Designing a minibinder against a dienelactone hydrolase family protein

The target is a dienelactone hydrolase family protein from an unclassified Nocardioides, and the sequence used may be just one domain of it.

Target sequence: MAEIVLFHHAGGLTEGVLDFAEKLRIVGHTVHTPDLFEGHTFADVEEGVAWAQARAGEDERVFADRAKAFVATLPTTELVYGGMSMGCARAAERVIYGEGALAAFFLYGAVDPAWWDKKWPADVPAEAHVTEEDPWRELEAEEGFVKGIAKAELFTYPGTGHLFLEPGHPDYDEELAHIVTSSIIDFLDEV

The binder is a 65-residue miniprotein with three helices and a short tail.

Starting binder sequence: MSEIFEELKQELRQRKQEIVKKNDNPEEKKRKMIEVMRYIKRAAKEKLSPKDSNKFRRLFFLYLV

Predicted starting complex, target first:
Amino acid sequence: MAEIVLFHHAGGLTEGVLDFAEKLRIVGHTVHTPDLFEGHTFADVEEGVAWAQARAGEDERVFADRAKAFVATLPTTELVYGGMSMGCARAAERVIYGEGALAAFFLYGAVDPAWWDKKWPADVPAEAHVTEEDPWRELEAEEGFVKGIAKAELFTYPGTGHLFLEPGHPDYDEELAHIVTSSIIDFLDEV
Amino acid sequence: MSEIFEELKQELRQRKQEIVKKNDNPEEKKRKMIEVMRYIKRAAKEKLSPKDSNKFRRLFFLYLV
């Protein structure tokens, strides 16, 4: 079973993020959910984005540094990293600049590893999950994801939602949430 | 960092804050956020060096979605 570090979206460490983490714990994984927002949560994710930008205006590395510091407290480096939207960058950064990463999974979007100064480790598989008509979708980033990560897999689904695993959010899609969660569990079984 | 990098960063920050301050409608807020982010992403790609554009993308992706 895997030891996972899951980085939350711009809403903060919401009940929806904790709910997803619990689904992975139930099947036997250890899941860490560091709170990069120090207890602040935003039902309206756009307000979370603006709040985070104001904090980053004073220290643009504040969330990246919190993510790095949290991972440094763990007794192992053999970790799987998960990211949700904004948190995808935290996950990718830990894979690229850290050591020992076993795999990564990305929800609500993909990253282009060329955005960083160091290459993605060739042996580290990654998968990303996005809806076809997600208004936040960045096709150029997805292209970079599949070209820049040797063991990348991009999954697209019919739909228009961004935060489709987030219960209580207008984008929540229960059927899609089950499908994507099952895919991630299968991915983790192969780690 | 270049003067253009800092100008784009500040413009993005200002526009995000104005959208939240001036709008109560969640769908309108979302639509305007996406428009600003697409505009700033295009401007960064056009006006910044490849290295600075990649750095802006890391900051843009990290704090903006």

The site spans several target helices and loops. It includes a helical stretch from Val45 to Ala56, the tryptophans Trp115, Trp116 and Trp136, and acidic residues such as Glu46, Glu60, Glu138 and Glu140. All structures and outcomes here come from computer prediction, not measurement, and real binding may differ. Each step edits the template, meaning the best design so far, and is compared with it.

1. The first edit is Gln17 to Lys in binder helix 1, where the glutamine only grazes the target's Ala54. It is predicted to weaken binding, so the template stays. The lysine finds no lasting partner, and binder Tyr63 leaves the target's Ala56. Such a marginal contact does little to explain the result.

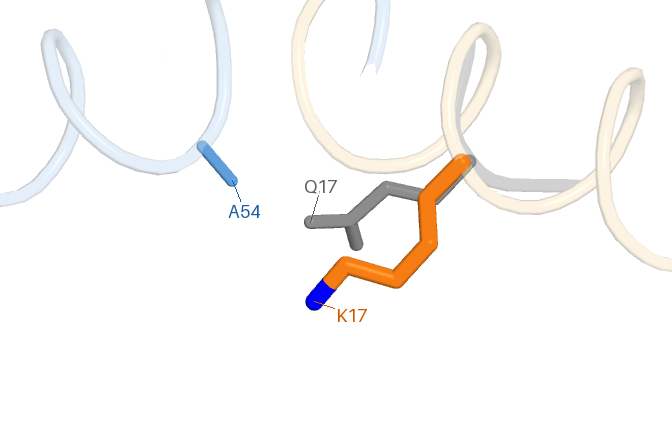
Gln17 to Lys near the target's Ala54, with the old side chain gray, the new one orange and target residues blue. These views use one predicted model apiece and draw its polar contacts as dashes; the text follows the consensus of the predictions, so the two can differ.

2. Binder Arg13, lying against the target's Gln53 and Gly57, becomes Gln, while Met37 in helix 2, which brushes the target's Trp136, becomes Arg. The pair is predicted to weaken binding. Arg37 meets Trp136 and forms a salt bridge with the target's Glu138, but the pose shifts and Gln13 hardly reaches Gln53. Lost contacts along helix 1 may outweigh the new bridge.

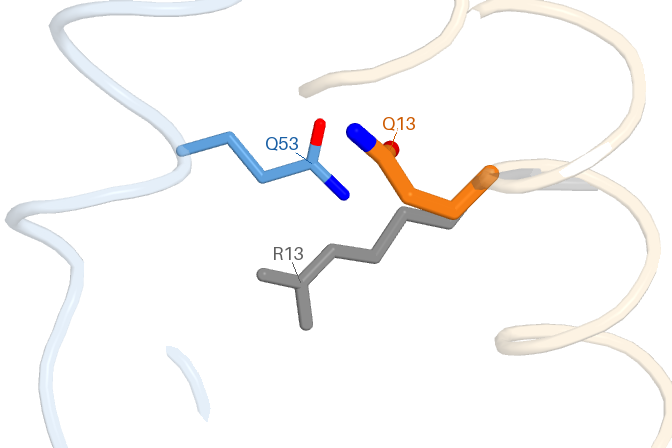
Arg13 to Gln beside the target's Gln53, with the old binder laid onto the new pose.

3. In binder helix 3, Asn54 to Gly comes with Phe61 to Val. The asparagine hydrogen-bonds to the backbone of the target's Ala114 and touches Trp115; the phenylalanine skims the target's Glu138. Binding is predicted to weaken greatly, and the variant cannot be placed reliably. Glycine removes the bonding side chain and both replacements suit helices poorly, so either could be responsible.

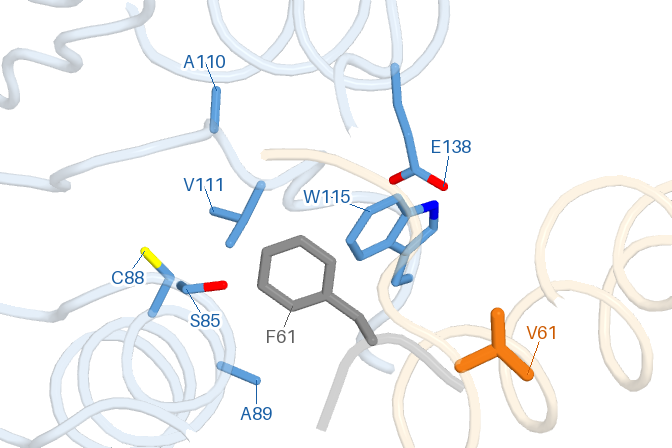
Phe61 to Val near the target's Val111, Trp115 and Glu138, with the variant laid onto the earlier pose.

4. Phe5 to Tyr and Arg13 to Phe both fall in binder helix 1. Phe5 has no stable target contact, and Arg13 rests against the target's Gln53 and Gly57. Together they are predicted to strengthen binding, and both enter the template. Tyr5 uses its added hydroxyl to hydrogen-bond with the target's Glu60, while Phe13 covers Ala56 as well as the arginine's partners. A flat ring plausibly suits this patch of small residues, though the credit cannot be divided.

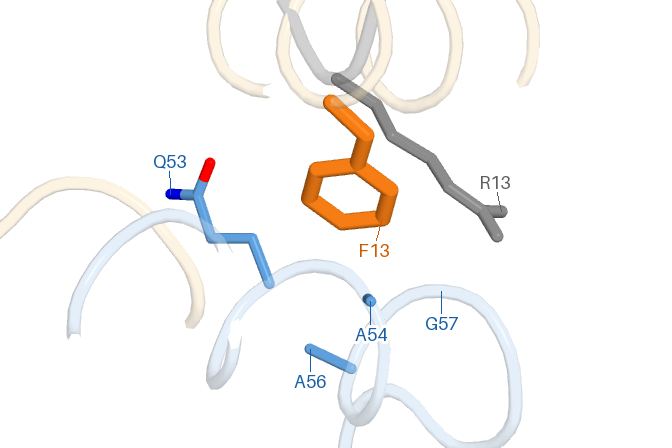
Arg13 to Phe with the target's Gln53, Ala54, Ala56 and Gly57.

5. Next is Arg58 to Ile in binder helix 3. The arginine touches the target's Trp116 and hydrogen-bonds to the backbone of Trp115, while its own backbone bonds to the target's Arg90. This edit is predicted to strengthen binding and is carried forward. Ile58 keeps the Arg90 bond and nestles against both tryptophans. A compact hydrophobic side chain probably suits these rings better than a flexible, charged one.

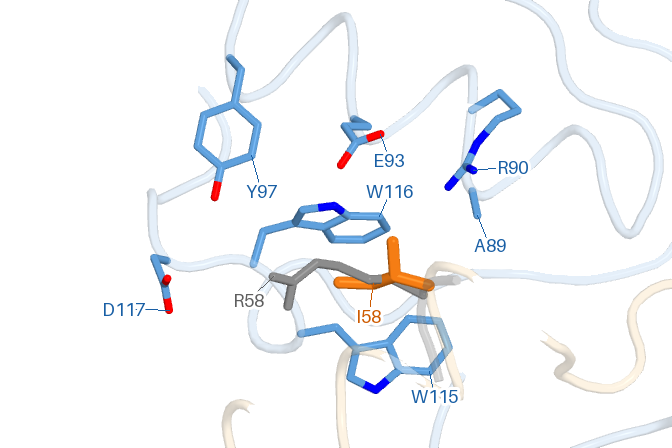
Arg58 to Ile among the target's Arg90, Trp115 and Trp116.

6. Binder Lys29 in helix 2 forms salt bridges with the target's Asp44 and Glu47, and Leu59 in helix 3 leans on the target's Glu60 and Arg61. Changing Lys29 to His and Leu59 to Arg is predicted to weaken binding sharply. His29 holds no partner, and Arg59 pairs with Glu60 but sits near the positive Arg61. Lost attraction and new repulsion may both contribute.

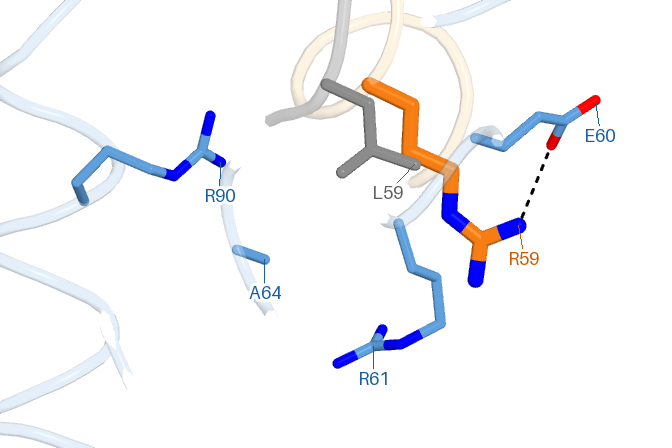
Leu59 to Arg beside the target's Glu60 and Arg61.

7. Lys30 to Thr alters a binder helix 2 residue that lies along the target's Glu46, Pro135 and Trp136. This single edit is predicted to weaken binding greatly. The binder adopts a different pose, with Thr30 against the target's Ala50 and Trp51. Threonine likely lacks the reach to replace lysine's long hydrocarbon stem against the proline and tryptophan.

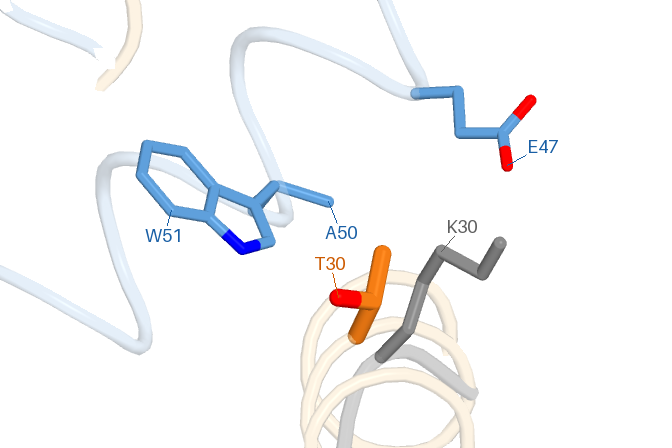
Lys30 to Thr near the target's Glu47, Ala50 and Trp51, with the old binder laid onto the new pose.

8. In the binder's tail, Leu64 touches the target's Ser85 and Met86. Leu64 to Ile is predicted to weaken binding by a wide margin. Isoleucine keeps the same partners, although binder Lys16 and Lys29 lose contacts elsewhere. The local contacts do not explain so large an effect; branching next to the backbone may constrain the tail.

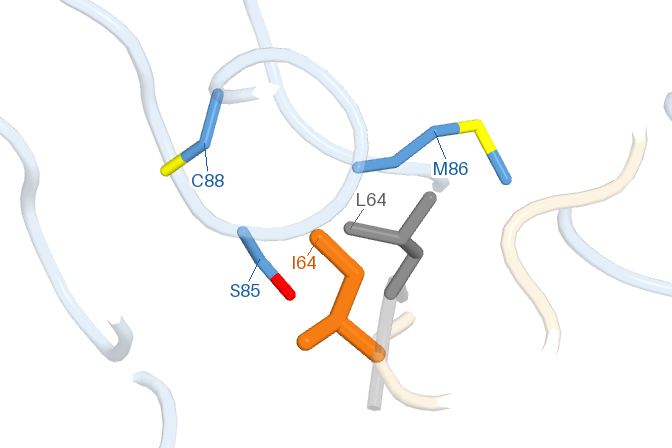
Leu64 to Ile beside the target's Ser85, Met86 and Cys88.

9. This step combines Leu62 to Ile and Val65 to Pro. Binder Leu62, in helix 3, has no regular partner. The terminal Val65 makes backbone hydrogen bonds with the target's Ala10, Ser85 and Met86 and touches Val45, Val49, Trp136 and His162. The combination is predicted to weaken binding greatly. In a shifted pose, Ile62 reaches the target's Ala52, Ala56 and Phe63, while Pro65 loses the Ser85 and Met86 bonds and the Val49 contact. These changes do not reveal which edit is costly.

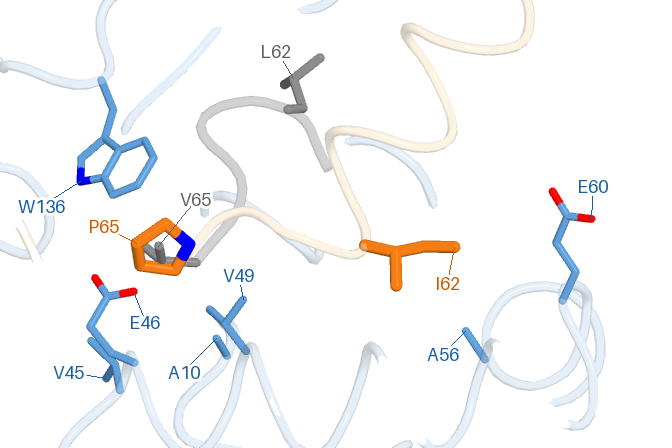
Val65 to Pro and Leu62 to Ile with the target's Ala10, Val45, Val49, Ala56 and Trp136.

10. Phe13 to Leu is paired with Leu62 to Ile. Binder Phe13 now covers the target's Gln53 and Ala54, while Leu62 has no settled contact. Again, binding is predicted to weaken greatly. Leu13 retains only Gln53, and Ile62 engages nothing. The smaller surface at position 13 may matter, but Ile62, shared with the previous step, is also suspect.

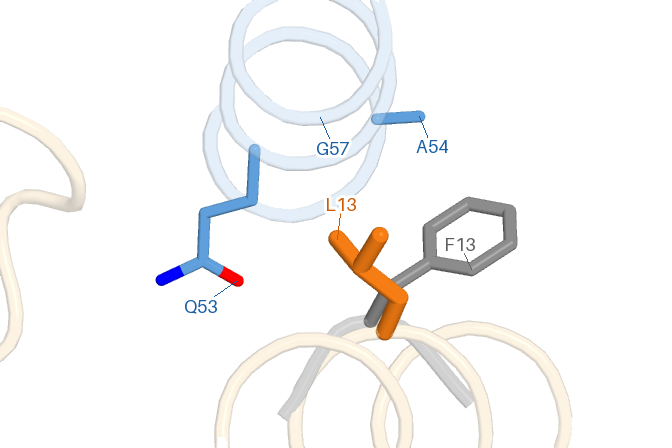
Phe13 to Leu near the target's Gln53, Ala54 and Gly57.

11. Binder Tyr63, late in helix 3, hydrogen-bonds to the backbone of the target's Ala110 and sits against Trp115, Glu138 and Ala141. Tyr63 to Met is predicted to weaken binding. Methionine merely brushes the target's Trp136 and Glu138. It has neither hydroxyl nor ring, which probably accounts for the loss.

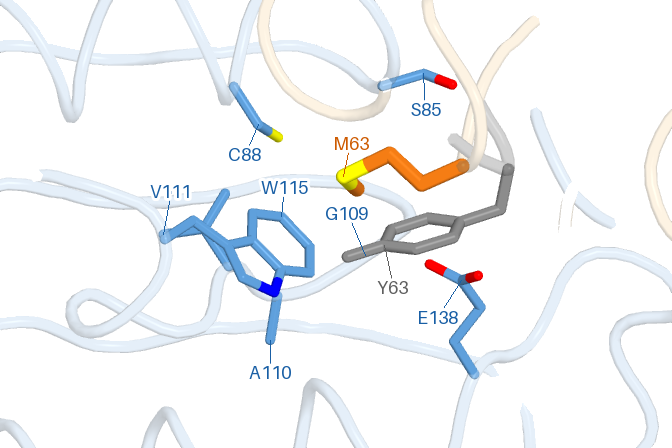
Tyr63 to Met among the target's Ala110, Trp115 and Glu138.

12. The edits are Leu12 to Val in binder helix 1 and Phe60 to Tyr in helix 3. Both old residues touch the target's Gln53, and Phe60 also meets the target's Ala56 and Glu60. They are predicted to weaken binding severely. The binder sits differently, with Val12 out of contact and Tyr60 keeping just a backbone hydrogen bond to Gln53. A shorter side chain or an added hydroxyl could each upset this fit.

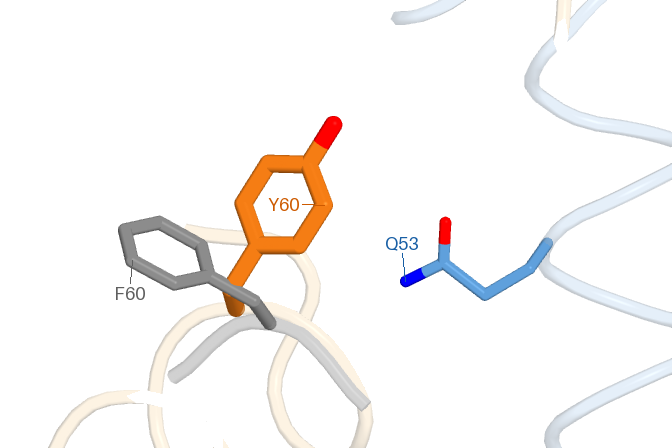
Phe60 to Tyr beside the target's Gln53, with the old binder laid onto the new pose.

13. Lys9 to Pro replaces a binder residue that forms a salt bridge with the target's Glu60. Binding is predicted to weaken greatly, and no trustworthy placement emerges. Proline removes the charge and probably disrupts helix 1, so the result cannot be assigned to the salt bridge alone.

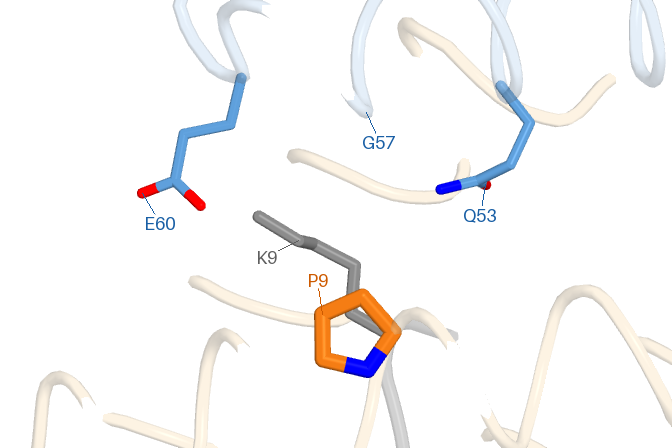
Lys9 to Pro near the target's Gln53, Gly57 and Glu60, with the variant laid onto the earlier pose.

14. Arg57 to Lys and Ile58 to Phe change neighbors in binder helix 3. Both touch the target's Trp115, and Ile58 also contacts Trp116 and Arg90. The pair is predicted to weaken binding greatly. Lys57 bridges to the target's Glu140, while Phe58 keeps the tryptophans and adds Glu93 but loses the Arg90 bond. The larger ring may drive the accompanying shift in pose, though the lysine could contribute.

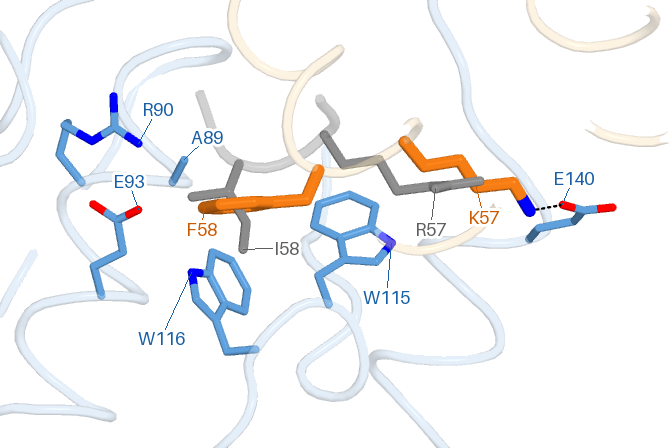
Ile58 to Phe and Arg57 to Lys with the target's Arg90, Glu93, Trp115, Trp116 and Glu140.

15. Binder Tyr5, hydrogen-bonded to the target's Glu60, becomes His, and Ile34 in helix 2, seated against the target's Pro135 and Trp136, becomes Phe. These edits are predicted to weaken binding. In a different pose, His5 loses its partner and Phe34 lies against the target's Glu46, Glu47 and Ala50. The ring may be too bulky for isoleucine's place, and the lost hydrogen bond may add to the cost.

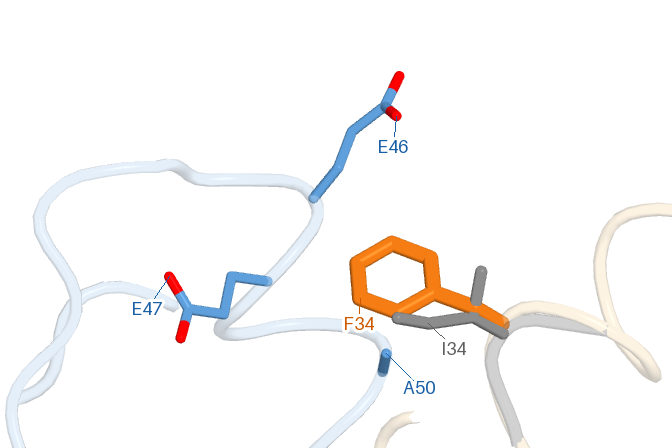
Ile34 to Phe near the target's Glu46, Glu47 and Ala50, with the old binder laid onto the new pose.

16. Lys29 to Arg comes with Val65 to Pro. Binder Lys29 bridges to the target's Asp44 and Glu47, while Val65 bonds to Ala10, Ser85 and Met86 and touches Val45, Val49, Trp136 and His162. The pair is predicted to strengthen binding and joins the template. The pose shifts, and Arg29 pairs with the target's Glu46. Pro65 gives up Ser85, Met86 and Val49 but gains Leu163, and binder Phe61 picks up the target's Cys88. Proline evidently can fit here, which points toward Ile62 in step 9, but neither new edit can claim the gain alone.

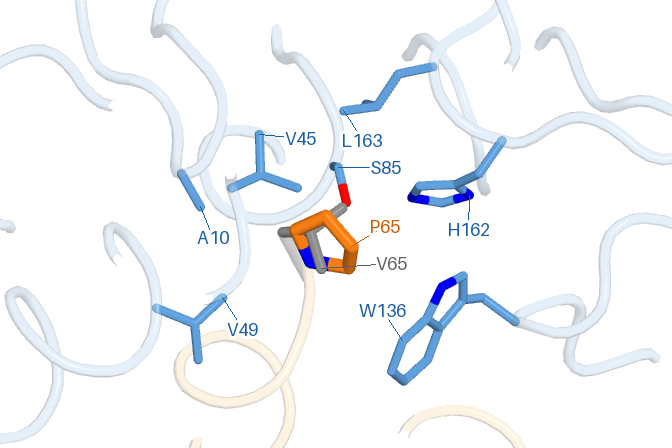
Val65 to Pro among the target's Ala10, Val45, Trp136, His162 and Leu163.

17. Gln17 to Lys is tried with Phe61 to Lys. Binder Gln17 now has no stable contact, while Phe61 sits among the target's Met86, Cys88, Ala89, Val111, Trp115 and Trp116. Binding is predicted to weaken greatly. Lys17 finds no partner. Lys61 bonds to the backbone of the target's Ala110 and bridges to Glu138, but keeps only Ala89 and Trp115 from the pocket. Polar gains probably cannot repay the lost hydrophobic contact, although Lys17 was also unfavorable by itself.

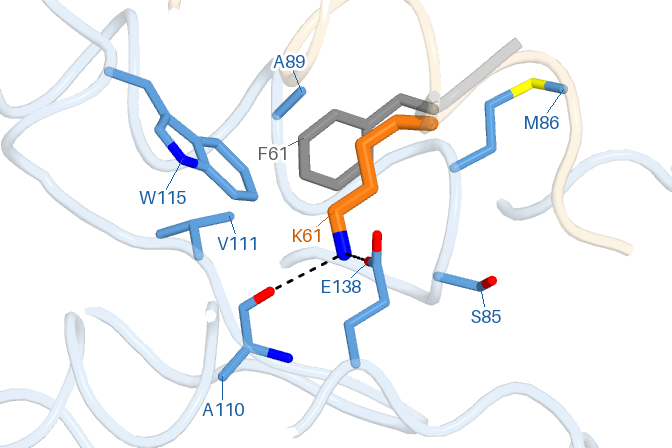
Phe61 to Lys among the target's Ala89, Ala110, Trp115 and Glu138.

18. Binder Lys30, against the target's Pro135 and Trp136, becomes Arg, and Phe61, in the same hydrophobic pocket as before, becomes His. This pair is predicted to weaken binding greatly. Arg30 turns to the target's Asp171, and His61 touches only Ala89 and Trp115. Keeping a charge or a ring seems insufficient when nonpolar contact is lost, though the effects are not separable.

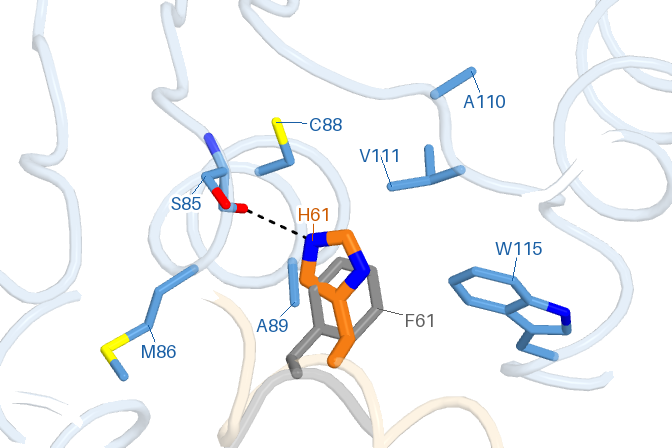
Phe61 to His among the target's Met86, Ala89, Val111 and Trp115.

The best design is the template from step 16, carrying Phe5 to Tyr, Arg13 to Phe, Lys29 to Arg, Arg58 to Ile and Val65 to Pro. It is predicted to bind far more strongly than the starting design, with a confidently modelled interface.

Final binder sequence: MSEIYEELKQELFQRKQEIVKKNDNPEERKRKMIEVMRYIKRAAKEKLSPKDSNKFRILFFLYLP

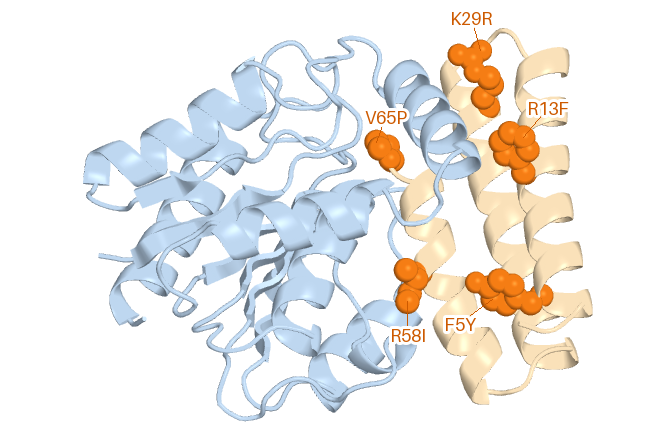
The final complex, with the target pale blue, the binder pale orange and side chains that differ from the start as orange spheres.

Against this target, the predictions favor closely fitted nonpolar contacts. Binder position 58 prefers isoleucine to arginine against the target's Trp115 and Trp116, and Phe61 fills the adjoining pocket, although it was never edited alone. Binder Lys30 and Ile34 cover the target's Pro135 and Trp136. Single edits support keeping Lys30, Leu64, Tyr63 and Gln17, while Phe13 over the target's Gln53 and Pro65 beside its Trp136 and His162 are supported only in combinations.

Around this core, the favored design sets positive side chains against the target's glutamates: Lys9 with Glu60, Arg29 with Glu46, Lys41 and Arg57 with Glu138, and Lys45 with Glu140. Binder Asn54 adds a hydrogen bond to the backbone of the target's Ala114. The predictions argue against proline within helix 1, polar replacements for Phe61, and trading nonpolar contact for an extra salt bridge. They also counsel caution with bulkier rings at positions 34 and 58, and with isoleucine in place of leucine near the tail.